# Tuning a nanobody against a cupredoxin-like protein

The starting design is a nanobody lying along a strand of a putative cupredoxin-like copper-binding protein from Allobranchiibius. Every structure and outcome here is computed, not measured.

Target: MTFTPGTYTFDVKNGGSATHALKIVGPGVDKSTSDIAAGKSATLTVTLKAGTYDVNCPVANHKMLGMDVKIKVA

Starting nanobody, numbered sequentially rather than by an antibody scheme: EVQLVESGGGLVQPGGSLRLSCTTSTSIFPSFDFGWYRQAPGKQRELVASIFSGTLTSYADSMKGRFTISRDNARNTVFLEMNNLTTEDTAVYYCNAEIRRSRDTNDDYWGQGTQVTVSS

Modelled complex:
Amino acid sequence: MTFTPGTYTFDVKNGGSATHALKIVGPGVDKSTSDIAAGKSATLTVTLKAGTYDVNCPVANHKMLGMDVKIKVA
Amino acid sequence: EVQLVESGGGLVQPGGSLRLSCTTSTSIFPSFDFGWYRQAPGKQRELVASIFSGTLTSYADSMKGRFTISRDNARNTVFLEMNNLTTEDTAVYYCNAEIRRSRDTNDDYWGQGTQVTVSS
Repeated sequence: MTFTPGTYTFDVKNGGSATHALKIVGPGVDKSTSDIAAGKSATLTVTLKAGTYDVNCPVANHKMLGMDVKIKVA
Repeated sequence: EVQLVESGGGLVQPGGSLRLSCTTSTSIFPSFDFGWYRQAPGKQRELVASIFSGTLTSYADSMKGRFTISRDNARNTVFLEMNNLTTEDTAVYYCNAEIRRSRDTNDDYWGQGTQVTVSS
């Protein structure tokens, strides 16, 4: 997904039965949510600048989120 | 081929609500990431909200709390619910679909746009 520079709020809903989290790493950003219990949601607000960001779940059992994406910011 | 058809735009009073829809006829709908962009007269197109193939969504900070993006994979449809609209939300809203083609390139597709006008 290609973004424009700016401040964004990421919302993640854990629709599965296991605990997950969301982590975003890239230029000027290294942030993670707390653990997200099954059926709960969390948000992460970050300011994105030009470059590439990795978005993933740092919890070992992260199949449910399907989160292992790169965001390109131009 | 991928075709995106937006609908749901129109004229609404300040404080009002609209729900935009973006429907596509593709068997690989669940693999796409979707975004709603808008372009007001004389301004550059800006990303308003995005929804990834999973359950991750993002919103431009200025729209958080008023706009909600969602997807219905069974109906091949992406929605943008817009609440508490102001005249500053007047723009043509575009649906965009993106899928990774290779390591360095994505295919992306755009709808024709739907006009949203907020005026008293």

The binder's Thr57, Tyr59 and Asp61 form backbone hydrogen bonds with target Asp11, Thr9 and Thr7, as in a β-sheet. Nearby side chains rest on target Phe3, Tyr8 and Phe10. Each step changes the parent sequence, meaning the best binder so far.

## 1. F34L and T55D

Phe34 in CDR1 grazes target Met1, and Thr55 in CDR2 hydrogen-bonds to target Lys13's backbone. Would these changes tighten or loosen the predicted grip?

Loosen it greatly, leaving no reliable pose. Aspartate adds a charge and leucine may disturb the nanobody's core; either could be responsible.

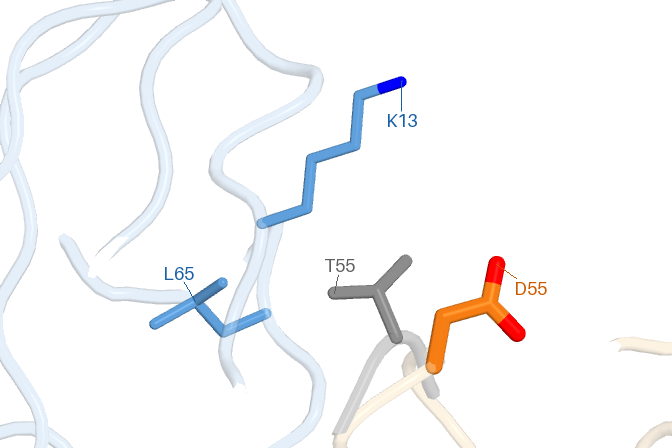
T55D, overlaid on the parent's pose near target Lys13 and Leu65, with the old side chain gray, the new orange and target residues blue. These views use one predicted model apiece and draw its polar contacts as dashes; only those that persist from model to model count as bonds in the text.

## 2. S50Q, F52L and S58G

In CDR2, Ser50 brushes target Met1 and Phe3, Phe52 rests on Phe3, Val69 and Ile71, and Ser58 meets Phe3 and Phe10. Which way does predicted affinity shift?

Sharply downward, with no dependable placement. Two side chains shrink while another grows, possibly spoiling the fit around target Phe3.

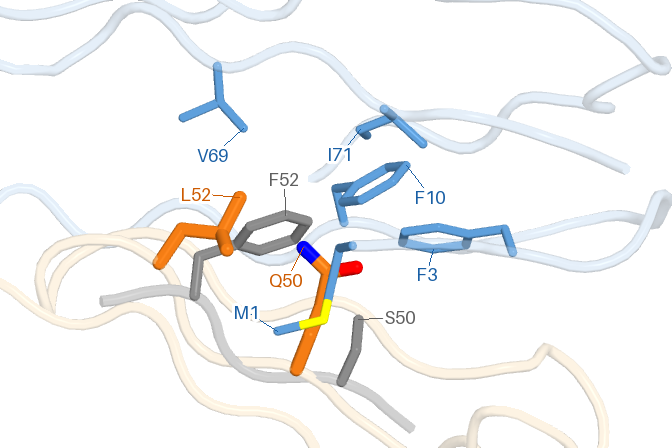
F52L and S50Q beside target Met1, Phe3, Phe10, Val69 and Ile71.

## 3. D33I and Y59F

Asp33 in CDR1 skims target Met1, while Tyr59 pairs its backbone with target Thr9. Does predicted binding rise?

No, it falls steeply and the pose becomes uncertain. Phenylalanine could make the same backbone bond, so the contacts don't explain the loss.

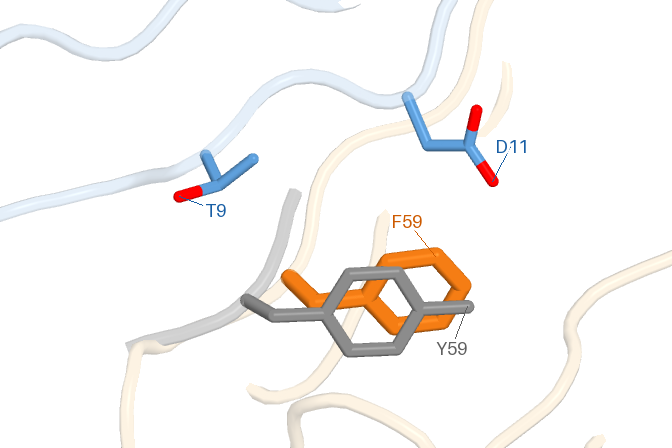
Y59F near target Thr9 and Asp11.

## 4. L56Y

Leu56 in CDR2 nestles against target Phe10, Leu22 and Met67. Is tyrosine predicted to be a help, a hindrance or neither?

A hindrance, and no convincing pose emerges. Its rigid, hydroxyl-tipped ring probably fits this hydrophobic spot less well than leucine.

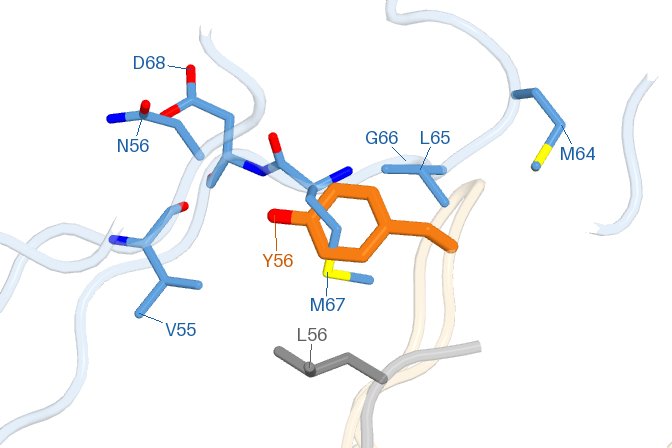
L56Y, overlaid on the parent's pose near target Val55, Leu65 and Met67.

## 5. S50D

Ser50 lies lightly against target Met1 and Phe3. Does the aspartate variant gain or lose predicted affinity?

It loses heavily, with no settled pose. Burying a charge beside these nonpolar side chains is likely costly, so even a light contact can constrain a position.

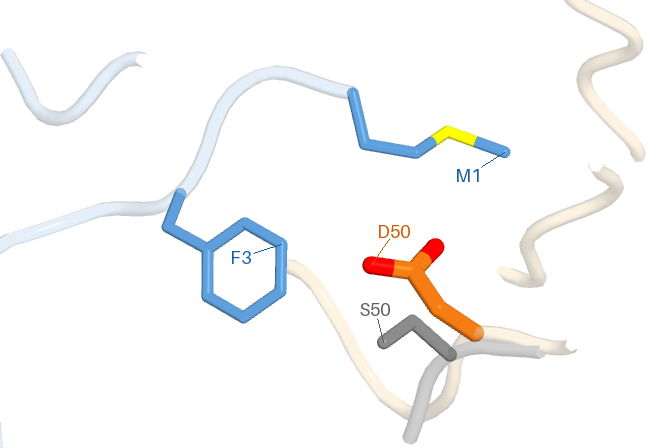
S50D beside target Met1 and Phe3.

## 6. G54T, S58Y and E98D

In CDR2, Gly54 grazes target Leu65 and Ser58 meets Phe3 and Phe10; CDR3's Glu98 rests on target Met1. Do these changes tighten or loosen the modelled complex?

They loosen it, and its arrangement is uncertain. Tyrosine may crowd the target's rings, though neither of the other changes can be excused.

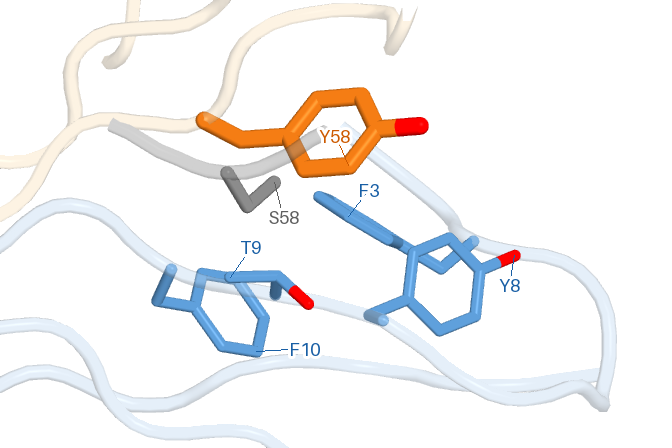
S58Y beside target Phe3, Tyr8, Thr9 and Phe10.

## 7. P30R and S53G

Neither Pro30 in CDR1 nor Ser53 in CDR2 touches the target consistently. Would replacing them tighten or loosen the predicted grip?

Tighten it, and both changes enter the parent sequence. Arg30 makes no lasting contact, while Gly53 brushes target Gly66, which the binder's Leu56 now meets too. Binder Thr55 switches to a backbone-to-backbone bond with target Lys13 and adds a bond to Leu65's backbone. Glycine may let CDR2 settle closer, but its effect isn't isolated.

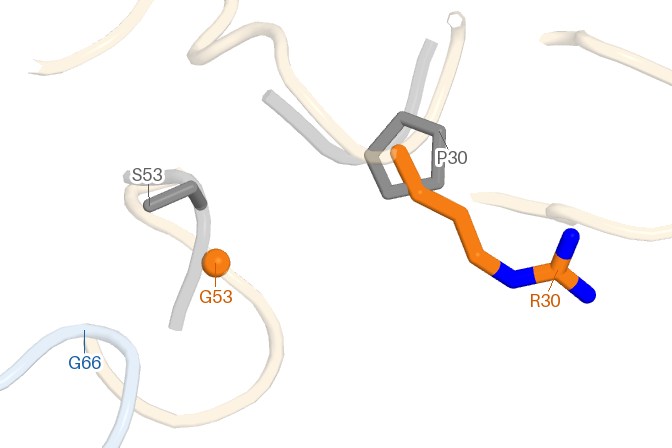
S53G and P30R, with target Gly66.

## 8. S58V

Ser58 sits against target Phe3 and Phe10. Which way does valine shift predicted affinity?

Upward, so it joins the parent sequence. Val58 keeps both contacts and adds target Tyr8. Binder Leu47 also meets Tyr8, while binder Leu56 leaves target Leu22 and Gly66. Compact, nonpolar and comfortable in strands, valine probably fills this aromatic patch without crowding it.

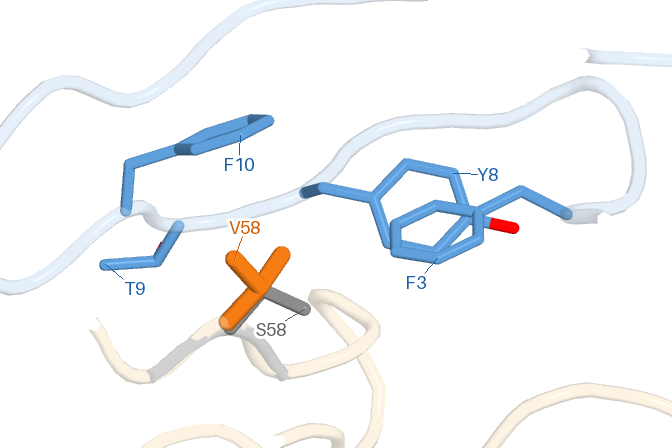
S58V beside target Phe3, Tyr8, Thr9 and Phe10.

## 9. D33N

Asp33 only skims target Met1. Does predicted binding rise with asparagine?

No, it stays about flat, and the parent sequence stands. Asn33 makes the same faint contact, suggesting the charge matters little.

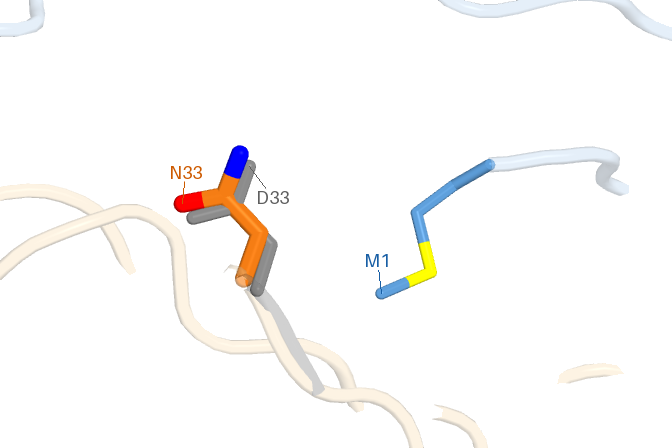
D33N near target Met1.

## 10. T55Q

Thr55 pairs its backbone with target Lys13. Is glutamine a predicted help, hindrance or neither?

Neither, really, so threonine stays. Gln55 keeps the bond, which needs no particular side chain, and reaches target Met64 without evident benefit.

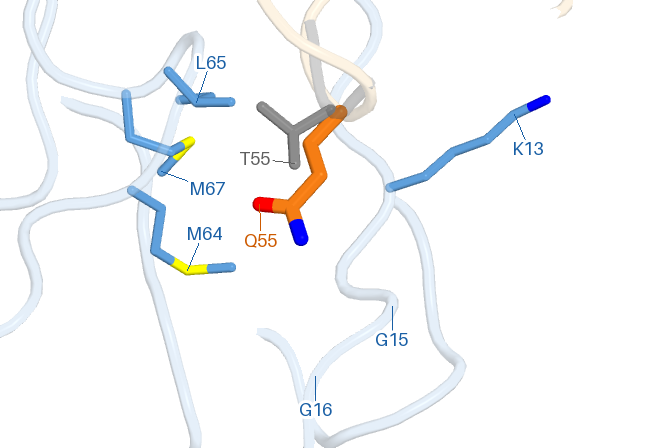
T55Q near target Lys13, Met64 and Leu65.

## 11. F34D, L56E and E98R

Phe34 grazes target Met1, Leu56 rests on target Phe10, and Glu98 hydrogen-bonds to Met1's backbone. Does this variant gain or lose predicted affinity?

It loses a great deal and has no trustworthy pose. Two hydrophobic side chains become acids and a charge is reversed; any of these could be damaging.

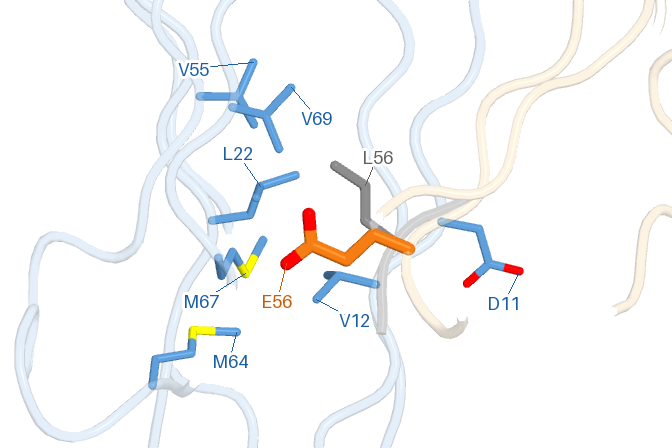
L56E, overlaid on the parent's pose near target Val12, Leu22 and Met67.

## 12. S31L, F52Y and R101T

Ser31 in CDR1 and Arg101 in CDR3 lack stable target contacts, while Phe52 leans on target Phe3 and Val69. In the model, does the complex tighten or loosen?

It tightens, and all three changes enter the parent sequence. Leu31 and Thr101 make no lasting contact, Tyr52 keeps only Val69, and binder Leu47 loses target Tyr8. These contacts don't account for the gain.

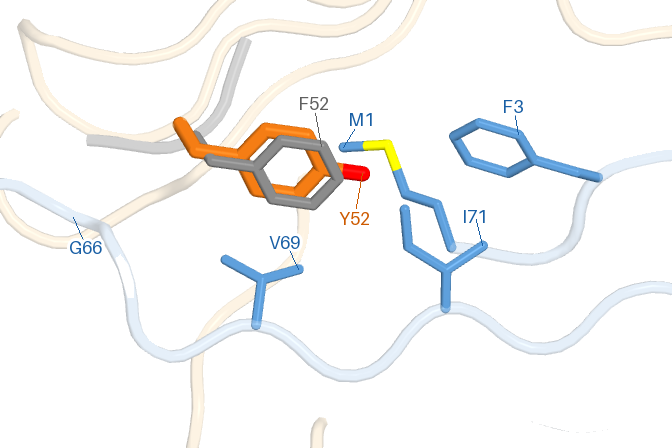
F52Y near target Met1, Phe3, Val69 and Ile71.

## 13. D33N

In the new parent sequence, Asp33 still brushes target Met1. Would asparagine now tighten or loosen the predicted grip?

Neither, likely, and aspartate stays. The slight contact persists, again suggesting that acid and amide serve equally.

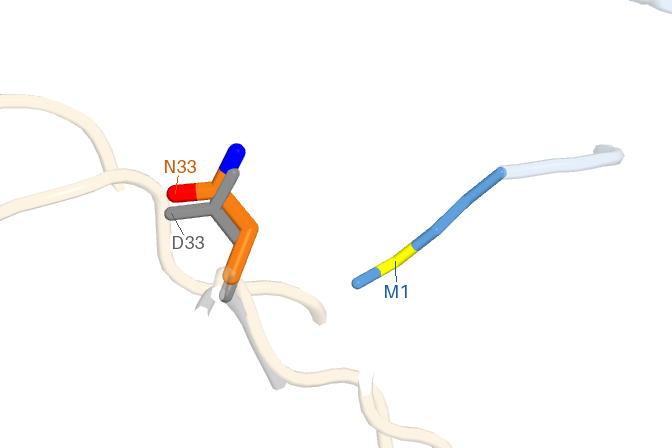
D33N beside target Met1.

## 14. Y52W, L56T and Y59D

Tyr52 rests on target Val69, Leu56 on Phe10, and Tyr59 pairs with Thr9's backbone. Which way does predicted affinity move?

Far downward, without a credible pose. Tryptophan may be too large, threonine too short or polar, or aspartate poorly suited to strand pairing.

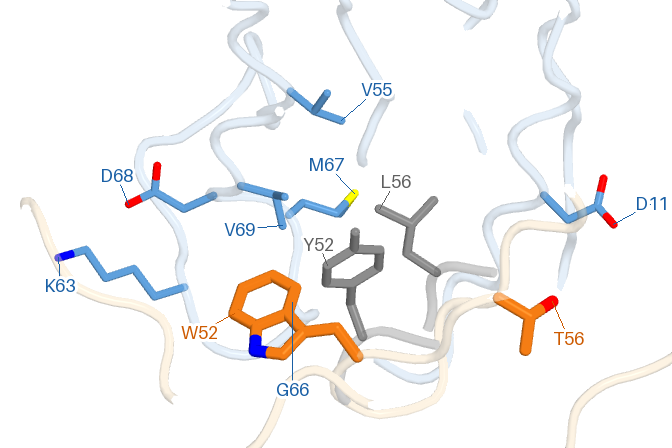
Y52W and L56T, overlaid on the parent's pose near target Asp11, Met67 and Val69.

## 15. G35A, T55F and V58S

Gly35 in CDR1 skims target Met1. Thr55 bonds to target Lys13 and Leu65 and leans on the latter, while Val58 touches target Phe3, Tyr8 and Phe10. Does predicted binding rise?

No, it falls sharply. Phe55 keeps Lys13 but loses Leu65, and Ser58 loses Tyr8, undoing step 8. These losses probably outweigh the additions: binder Ala35 and Tyr52 press on target Met1, binder Leu56 meets Val12, and binder Arg100 bonds to Gly66's backbone.

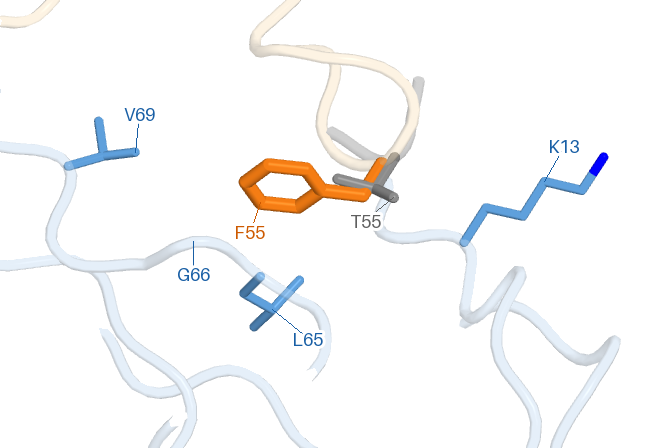
T55F near target Lys13, Leu65, Gly66 and Val69.

## 16. F34V, V58W and R100Y

Phe34 grazes target Met1, Val58 fills the aromatic patch, and CDR3's Arg100 hydrogen-bonds to target Asp68's backbone. Are these changes a predicted help, hindrance or neither?

A severe hindrance, leaving the pose unresolved. Tryptophan may overfill the patch, echoing step 6, though the other changes could contribute.

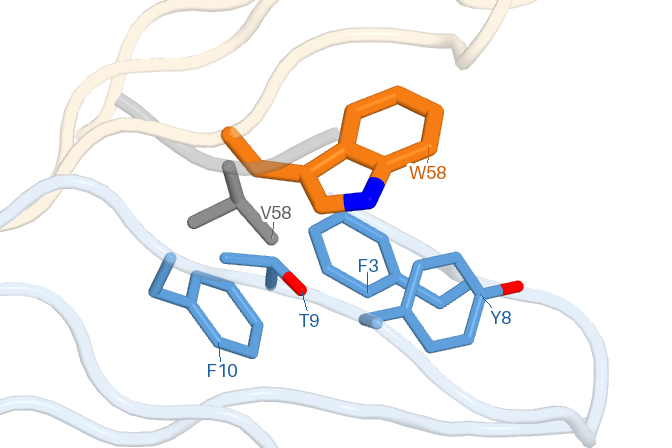
V58W beside target Phe3, Tyr8, Thr9 and Phe10.

## 17. N106S

Asn106 in CDR3 has no regular target contact. Does the serine variant gain or lose predicted affinity?

Neither appreciably, so the parent sequence stands. Ser106 also stays clear of the target, and binder Leu47 regains target Tyr8 to no apparent advantage.

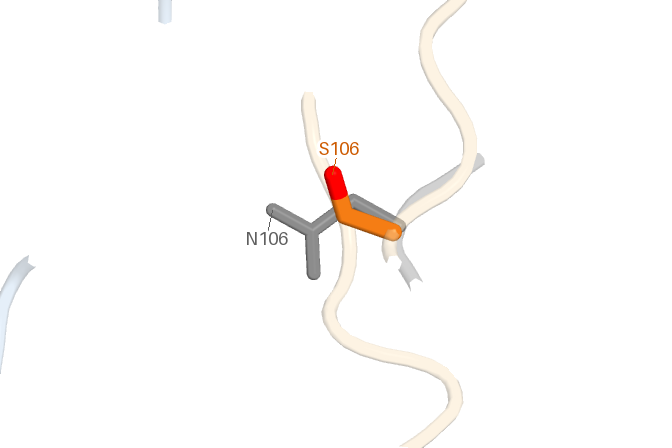
N106S, with no target residue close enough to draw.

## What this target wants

The best design comes from step 12 and carries P30R, S31L, F52Y, S53G, S58V and R101T. Its predicted binding is far better than the start's, with moderate confidence in the interface.

Final nanobody: EVQLVESGGGLVQPGGSLRLSCTTSTSIFRLFDFGWYRQAPGKQRELVASIYGGTLTVYADSMKGRFTISRDNARNTVFLEMNNLTTEDTAVYYCNAEIRTSRDTNDDYWGQGTQVTVSS

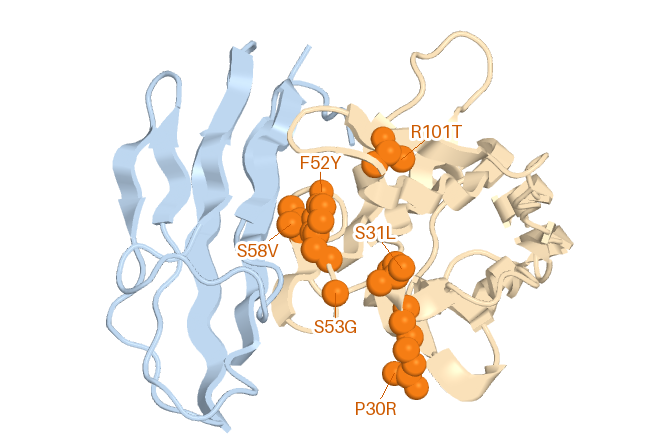
The final complex, target pale blue and binder pale orange, with changed side chains as orange spheres.

The predictions favor keeping the backbone pairing of binder positions 55, 57, 59 and 61 with target Lys13, Asp11, Thr9 and Thr7. Binder Tyr37, Glu98 and Arg100 add bonds to the backbones of target Thr2, Met1 and Asp68.

Among binder side chains, they favor compact, nonpolar valine at 58 against target Phe3, Tyr8 and Phe10, the only gain traced to a single change. They also favor leucine at 56 against Phe10, small uncharged serine at 50 beside Met1, and threonine or glutamine at 55. Tyrosine at 52, against Val69, and glycine at 53 belong to improved designs, though neither is tested alone.

The clearest things to avoid are aspartate at 50 and tyrosine at 56. Large rings at 58 and replacements for Phe34 also accompany predicted losses, but only alongside other changes.